The target is a RusA family crossover junction endodeoxyribonuclease from Phenylobacterium sp., or possibly one domain of it: MIILPYPPSVNRNLRTVGGRPILSAPYRAWRTEAEAAIKAQGAQPIAGRYDLTIWATAPDKRRRDLDNLIKPISDALVRAGVVVDDSLMRALSIRWTEKIQPGGRVVLKVEESA

The starting binder is an antibody Fv: VH: EVQLVESGGGLVQPGGSLRLSCAASGFSFIYSFIHWVRQAPGKGLEWVGWILPIYDDTDYADSVKGRFTISADTSKNTAYLQMNSLRAEDTAVYYCARLNNYLDYWGQGTLVTVSS VL: DIQMTQSPSSLSASVGDRVTITCRASQDIETLLAWYQQKPGKAPKLLIYSASRLQSGVPSRFSGSGSGTDFTLTISSLQPEDFATYYCQQDDNFVFTFGQGTKVEIK

The site lies mostly on the target's strands and neighbouring loops, with A40 and Q41 on a helix. It combines greasy side chains (M1, I3, W55, V107) with positive charges (R95, K99, R105, K109). Antibody residues are numbered sequentially along each chain. Every structure and outcome here is a model's prediction, unverified by experiment.

## Step 1: Heavy-chain 52 and 59

What happens with heavy-chain L to P at position 52 and D to T at position 59? The variant is predicted to bind more weakly than the starting design, which remains the current lead.

L52, in CDR-H2, rests against target I3 and R105, while the shorter proline reaches only I3. T59 gains a hydrogen bond to target K99, but heavy-chain N100 loses one to the target's M1 backbone. Proline's reduced reach or its rigidity may be the cost.

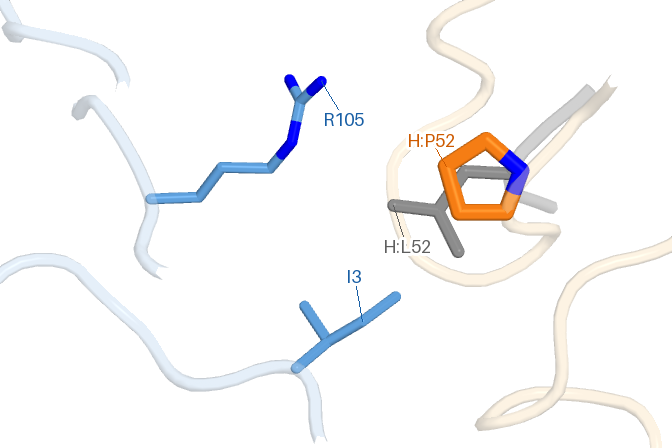
Heavy-chain L to P at position 52 near target I3 and R105, with the old side chain gray, the new one orange and target residues blue. In every panel, a dashed line is a polar contact in that particular model; the text counts only contacts that most of the models share.

## Step 2: Heavy-chain 28 and 31

How about heavy-chain S to G at position 28 and Y to Q at position 31? The pair is expected to hurt badly, and the model cannot place the variant reliably.

In the lead, these CDR-H1 residues face the target's helix, with S28 grazing A40 and Y31 lying against A40 and Q41. Losing the ring's broad surface could matter, as could a loop loosened by glycine.

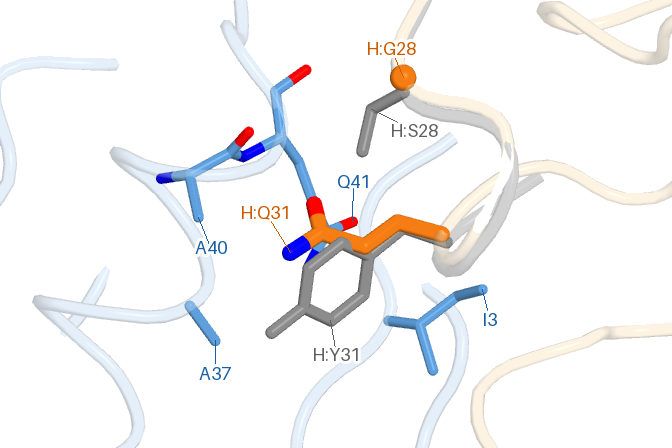
Heavy-chain Y to Q at position 31 and S to G at position 28, laid onto the earlier pose near target A40 and Q41.

## Step 3: Heavy-chain 99, light-chain 93

What comes of heavy-chain L to Q at position 99 with light-chain N to S at position 93? Predicted binding is about the same, and the lead stays.

Glutamine in CDR-H3 leans on target M1 as leucine does. N93 in CDR-L3 only brushes target W55, T97 and E98, so serine has little to lose by falling out of contact. Light-chain F94 also lets go of M1, at no evident net cost.

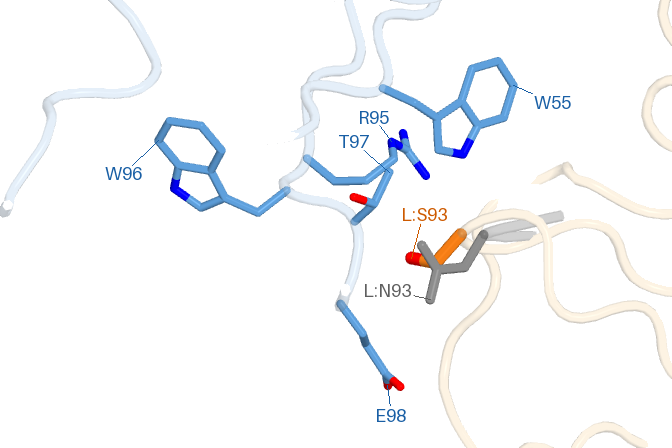
Light-chain N to S at position 93 near target W55, T97 and E98.

## Step 4: Heavy-chain 33 and 57

Where do heavy-chain F to W at position 33 and D to Y at position 57 take the design? They make it a much poorer predicted binder, with no dependable pose.

F33 covers target I3 and V107, and D57 forms salt bridges with target K99 and R105. Tryptophan may crowd the hydrophobic patch, while tyrosine removes a well-matched negative charge. Either could be responsible.

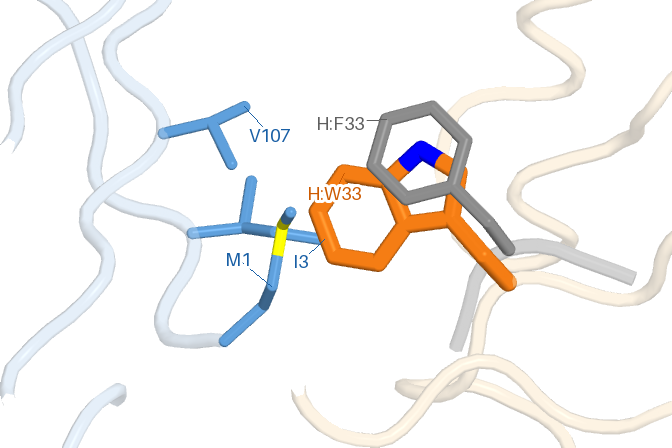
Heavy-chain F to W at position 33, laid onto the earlier pose near target M1, I3 and V107.

## Step 5: Heavy-chain 55, light-chain 91

What if heavy-chain Y to R at position 55 joins light-chain D to R at position 91? The variant is predicted to bind far more weakly, and its placement is uncertain.

Y55 lies against target I3 and R105, and D91 pairs with target K109. Both mutations put a positive charge where the target already has one, so repulsion is a plausible cause.

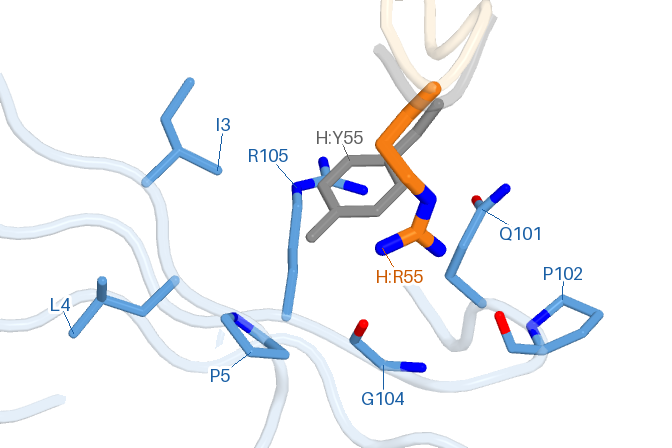
Heavy-chain Y to R at position 55, laid onto the earlier pose near target I3 and R105.

## Step 6: Heavy-chain 31, light-chain 30

How does the design fare with heavy-chain Y to G at position 31 and light-chain E to L at position 30? These mutations are expected to hurt.

Glycine scarcely reaches target A40 and Q41. In CDR-L1, leucine still touches target R95 but cannot reproduce glutamate's salt bridge to it or hydrogen bond to target S93. Contacts also shift around target K99, which trades heavy-chain D57 for D59 and ends up near the like charge of heavy-chain K65.

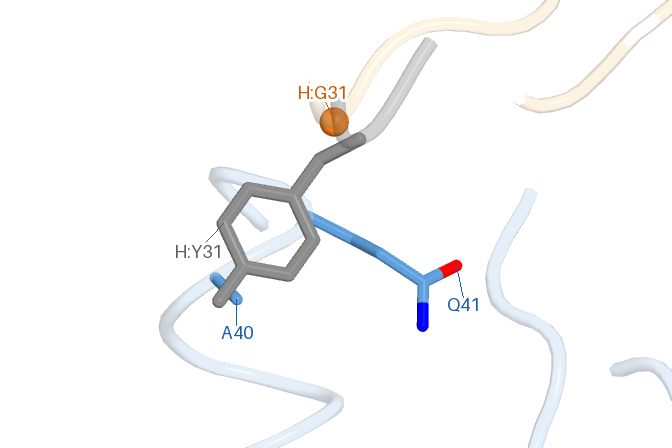
Heavy-chain Y to G at position 31 near target A40 and Q41, with the old binder laid onto the new pose.

## Step 7: Heavy-chain 55 and 57

What follows from heavy-chain Y to P at position 55 and D to E at position 57? Predicted binding is far weaker, and no reliable complex emerges.

Glutamate keeps the charge that pairs with target K99 and R105, but holds it farther out. Proline removes the ring beside target I3 and R105 and may bend CDR-H2. Keeping the charge is apparently insufficient here.

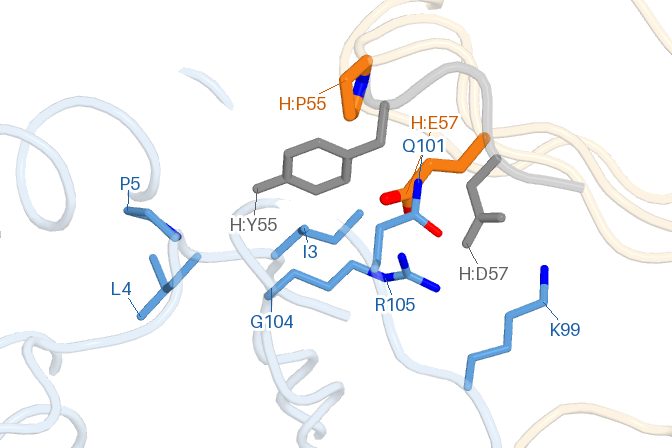
Heavy-chain Y to P at position 55 and D to E at position 57, laid onto the earlier pose near target I3, K99 and R105.

## Step 8: Heavy-chain 59, light-chain 94

What do heavy-chain D to S at position 59 and light-chain F to Y at position 94 do? They give a poorer predicted binder.

Position 59 only skims target K99 either way. Y94 keeps target W55 and V107 but exchanges M1 for T97, and heavy-chain Y102 gains a hydrogen bond to target E111. The added hydroxyl may suit the greasy patch poorly, though the contacts do not clearly explain the decline.

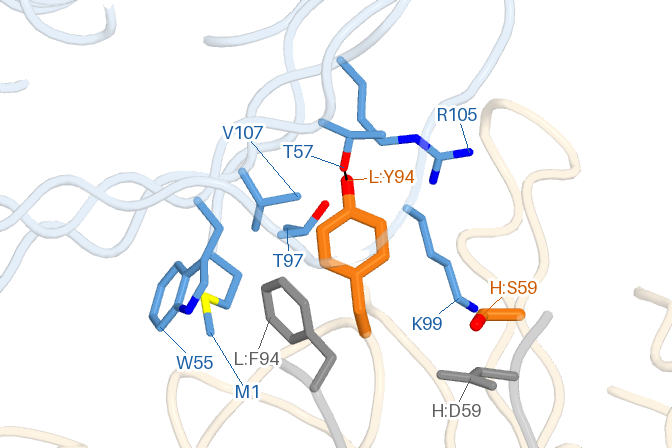
Light-chain F to Y at position 94 and heavy-chain D to S at position 59 near target M1, W55, T97, K99 and V107.

## Step 9: Heavy-chain 55 and 57 again

What about heavy-chain Y to F at position 55 with D to S at position 57? This pair is expected to hurt severely, leaving the pose in doubt.

Phenylalanine preserves the ring that meets target I3 and R105 in the lead. Serine is the larger chemical change, since it cannot form salt bridges with target K99 and R105.

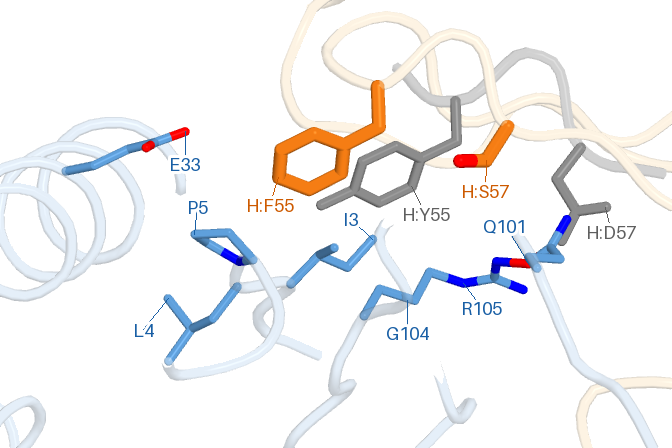
Heavy-chain Y to F at position 55 and D to S at position 57 near target I3, Q101 and R105.

## Step 10: Heavy-chain 55, light-chain 50

And if heavy-chain Y to F at position 55 comes with light-chain S to T at position 50? Predicted binding is essentially unchanged, so the starting design remains the current lead.

F55 stays against target R105, though it loses I3. In CDR-L2, threonine's hydroxyl maintains serine's hydrogen bond to target E111. Since F55 is tolerated here, losing D57 is the likelier cause of the drop in step 9.

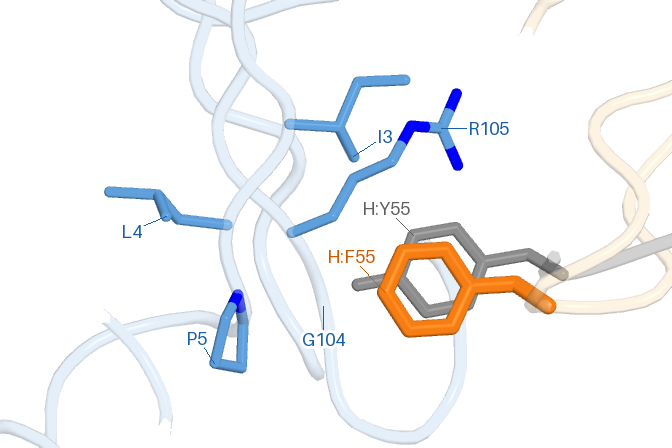
Heavy-chain Y to F at position 55 near target I3 and R105.

## Step 11: Heavy-chain 52, light-chain 49 and 53

What results from heavy-chain L to W at position 52, plus light-chain Y to N at position 49 and R to S at position 53? The variant is a far poorer predicted binder that the model cannot position with confidence.

Tryptophan may be too bulky for leucine's place beside target I3 and R105. Serine probably lacks the reach of R53, which hydrogen-bonds to the target's E112 backbone and touches S113. Framework Y49 only grazes target E111, but could support the nearby loops.

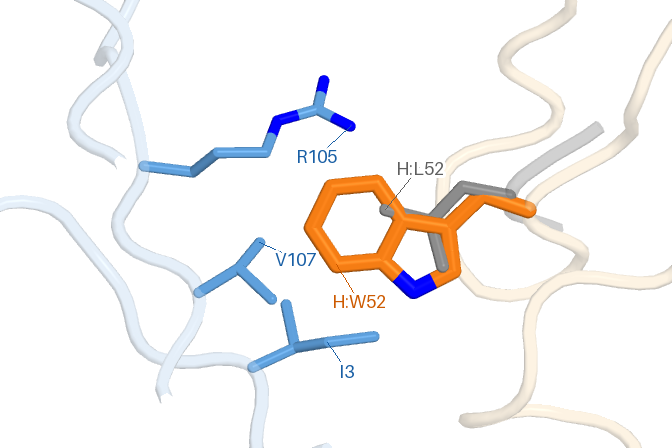
Heavy-chain L to W at position 52 near target I3, R105 and V107.

## Step 12: Heavy-chain 99, light-chain 32 and 94

How do heavy-chain L to I at position 99, light-chain L to Y at position 32 and light-chain F to M at position 94 work together? The variant is predicted to bind more weakly.

Y32 keeps target W55 and adds packing and a hydrogen bond with T53. However, I99 slips off target M1, and M94 gives up M1 and W55, holding only V107. Heavy-chain N101 also loses its backbone hydrogen bond to target K109. The lost hydrophobic cover may outweigh the gain.

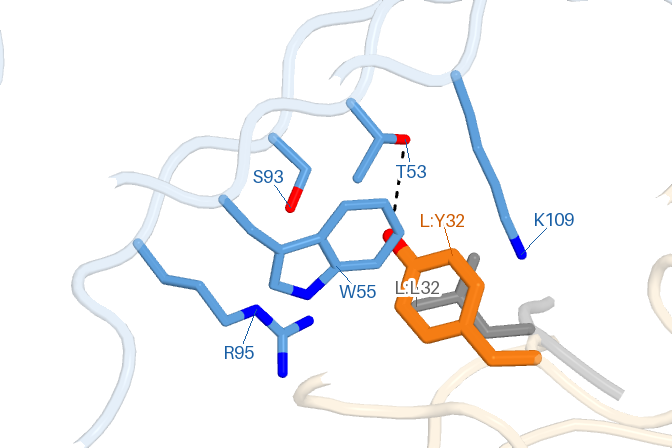
Light-chain L to Y at position 32 near target T53 and W55.

## Step 13: Heavy-chain 31, light-chain 95

What happens with heavy-chain Y to F at position 31 and light-chain V to R at position 95? The variant is predicted to bind more tightly and becomes the current lead, carrying both mutations forward.

F31 keeps target Q41 but loses A40, and light-chain position 95 has no consistent contact before or after. Heavy-chain Y55 shifts from target I3 to Q101, while heavy-chain N101 loses hydrogen bonds to target M1 and K109. These contacts do not explain the gain.

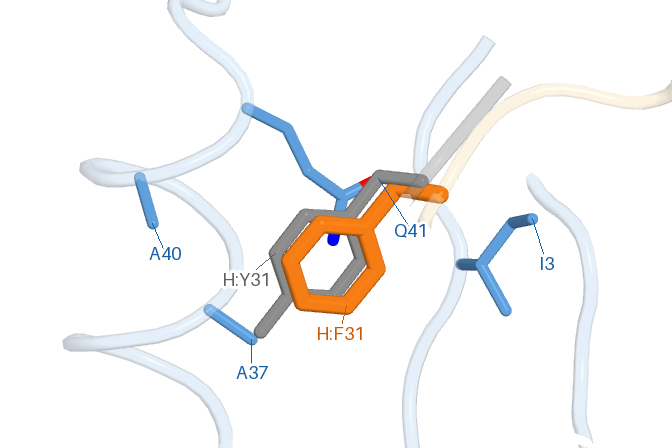
Heavy-chain Y to F at position 31 near target A40 and Q41.

## Step 14: Heavy-chain 28 and 31, light-chain 92

What comes of heavy-chain S to N at position 28, heavy-chain F to Y at position 31 and light-chain D to Y at position 92? Together they are expected to help, and all pass into the new lead.

Unlike serine, N28 hydrogen-bonds to the target's A40 backbone, and the restored Y31 covers both A40 and Q41. D92 pairs with target R95 in the starting design but has no stable contact after step 13. Y92 lies against that arginine and makes backbone hydrogen bonds with target W55 and R95. Heavy-chain D57 trades target K99 for a hydrogen bond to Q101. Better contact at both the helix and the strands may account for the gain, though no single mutation can be credited.

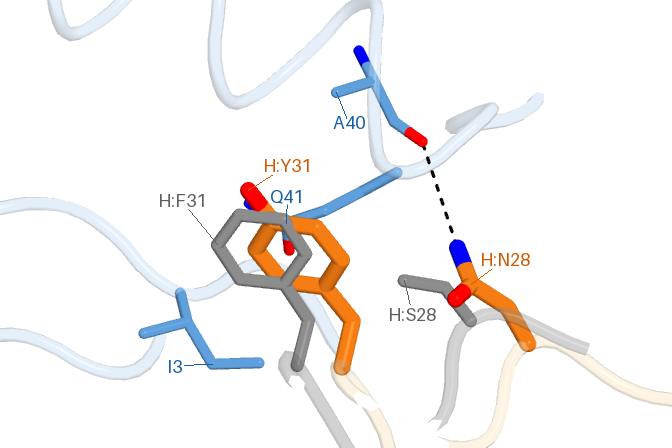
Heavy-chain F to Y at position 31 and S to N at position 28 near target A40 and Q41.

## Step 15: Heavy-chain 33 and 59, light-chain 30

Where do heavy-chain F to Y at position 33, heavy-chain D to P at position 59 and light-chain E to H at position 30 leave the design? It is predicted to bind much more weakly, so the lead is kept.

Y33 still covers target I3 and V107, but H30 loses glutamate's bonds to target S93 and R95. Heavy-chain D57 regains target K99, while heavy-chain T58 loses its backbone hydrogen bond there, perhaps because the adjacent proline distorts the chain. As in step 6, replacing E30 accompanies a decline.

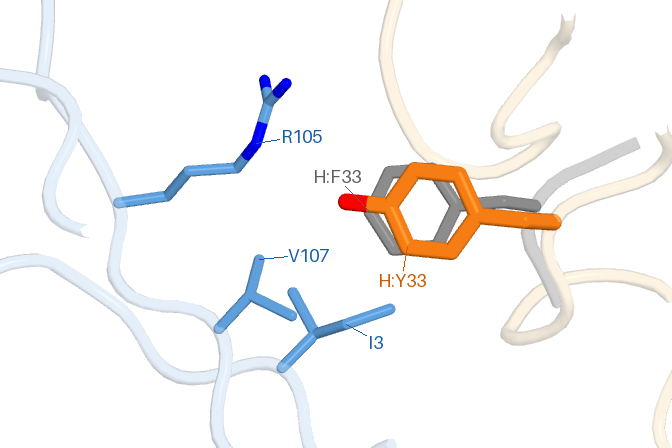
Heavy-chain F to Y at position 33 near target I3, R105 and V107.

The best design overall comes from step 14: VH: EVQLVESGGGLVQPGGSLRLSCAASGFNFIYSFIHWVRQAPGKGLEWVGWILPIYDDTDYADSVKGRFTISADTSKNTAYLQMNSLRAEDTAVYYCARLNNYLDYWGQGTLVTVSS VL: DIQMTQSPSSLSASVGDRVTITCRASQDIETLLAWYQQKPGKAPKLLIYSASRLQSGVPSRFSGSGSGTDFTLTISSLQPEDFATYYCQQDYNFRFTFGQGTKVEIK

It is a far better predicted binder than the start, with a confidently modelled interface. It differs by heavy-chain N28 and light-chain Y92 and R95.

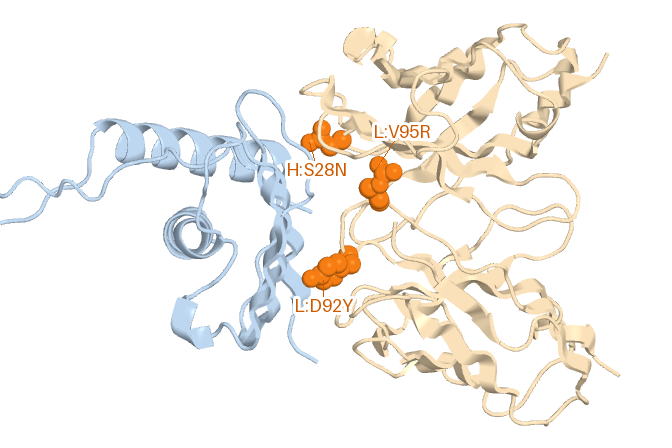
The final complex, with the target pale blue, the binder pale orange and side chains that differ from the start as orange spheres.

The predictions favor hydrophobic cover over target M1, I3, W55 and V107, supplied by heavy-chain F33, L52 and L99 and light-chain L32 and F94, although glutamine is tolerated at heavy-chain 99. They favor aromatic rings at heavy-chain 31 against the helix, heavy-chain 55 against target R105, and light-chain 92 against target R95.

The favored polar partners are heavy-chain D57 for target R105, light-chain E30 for target R95, heavy-chain N28 for the A40 backbone, a small hydroxyl at light-chain 50 for E111, and light-chain R53 for the E112 backbone. Light-chain R95 is retained, though its role is unexplained.

The predictions argue against replacing those acidic residues, facing target R105 or K109 with arginine, putting proline in or beside CDR-H2, and crowding target I3 with tryptophan. Because the mutations come in groups, each of these preferences remains an inference.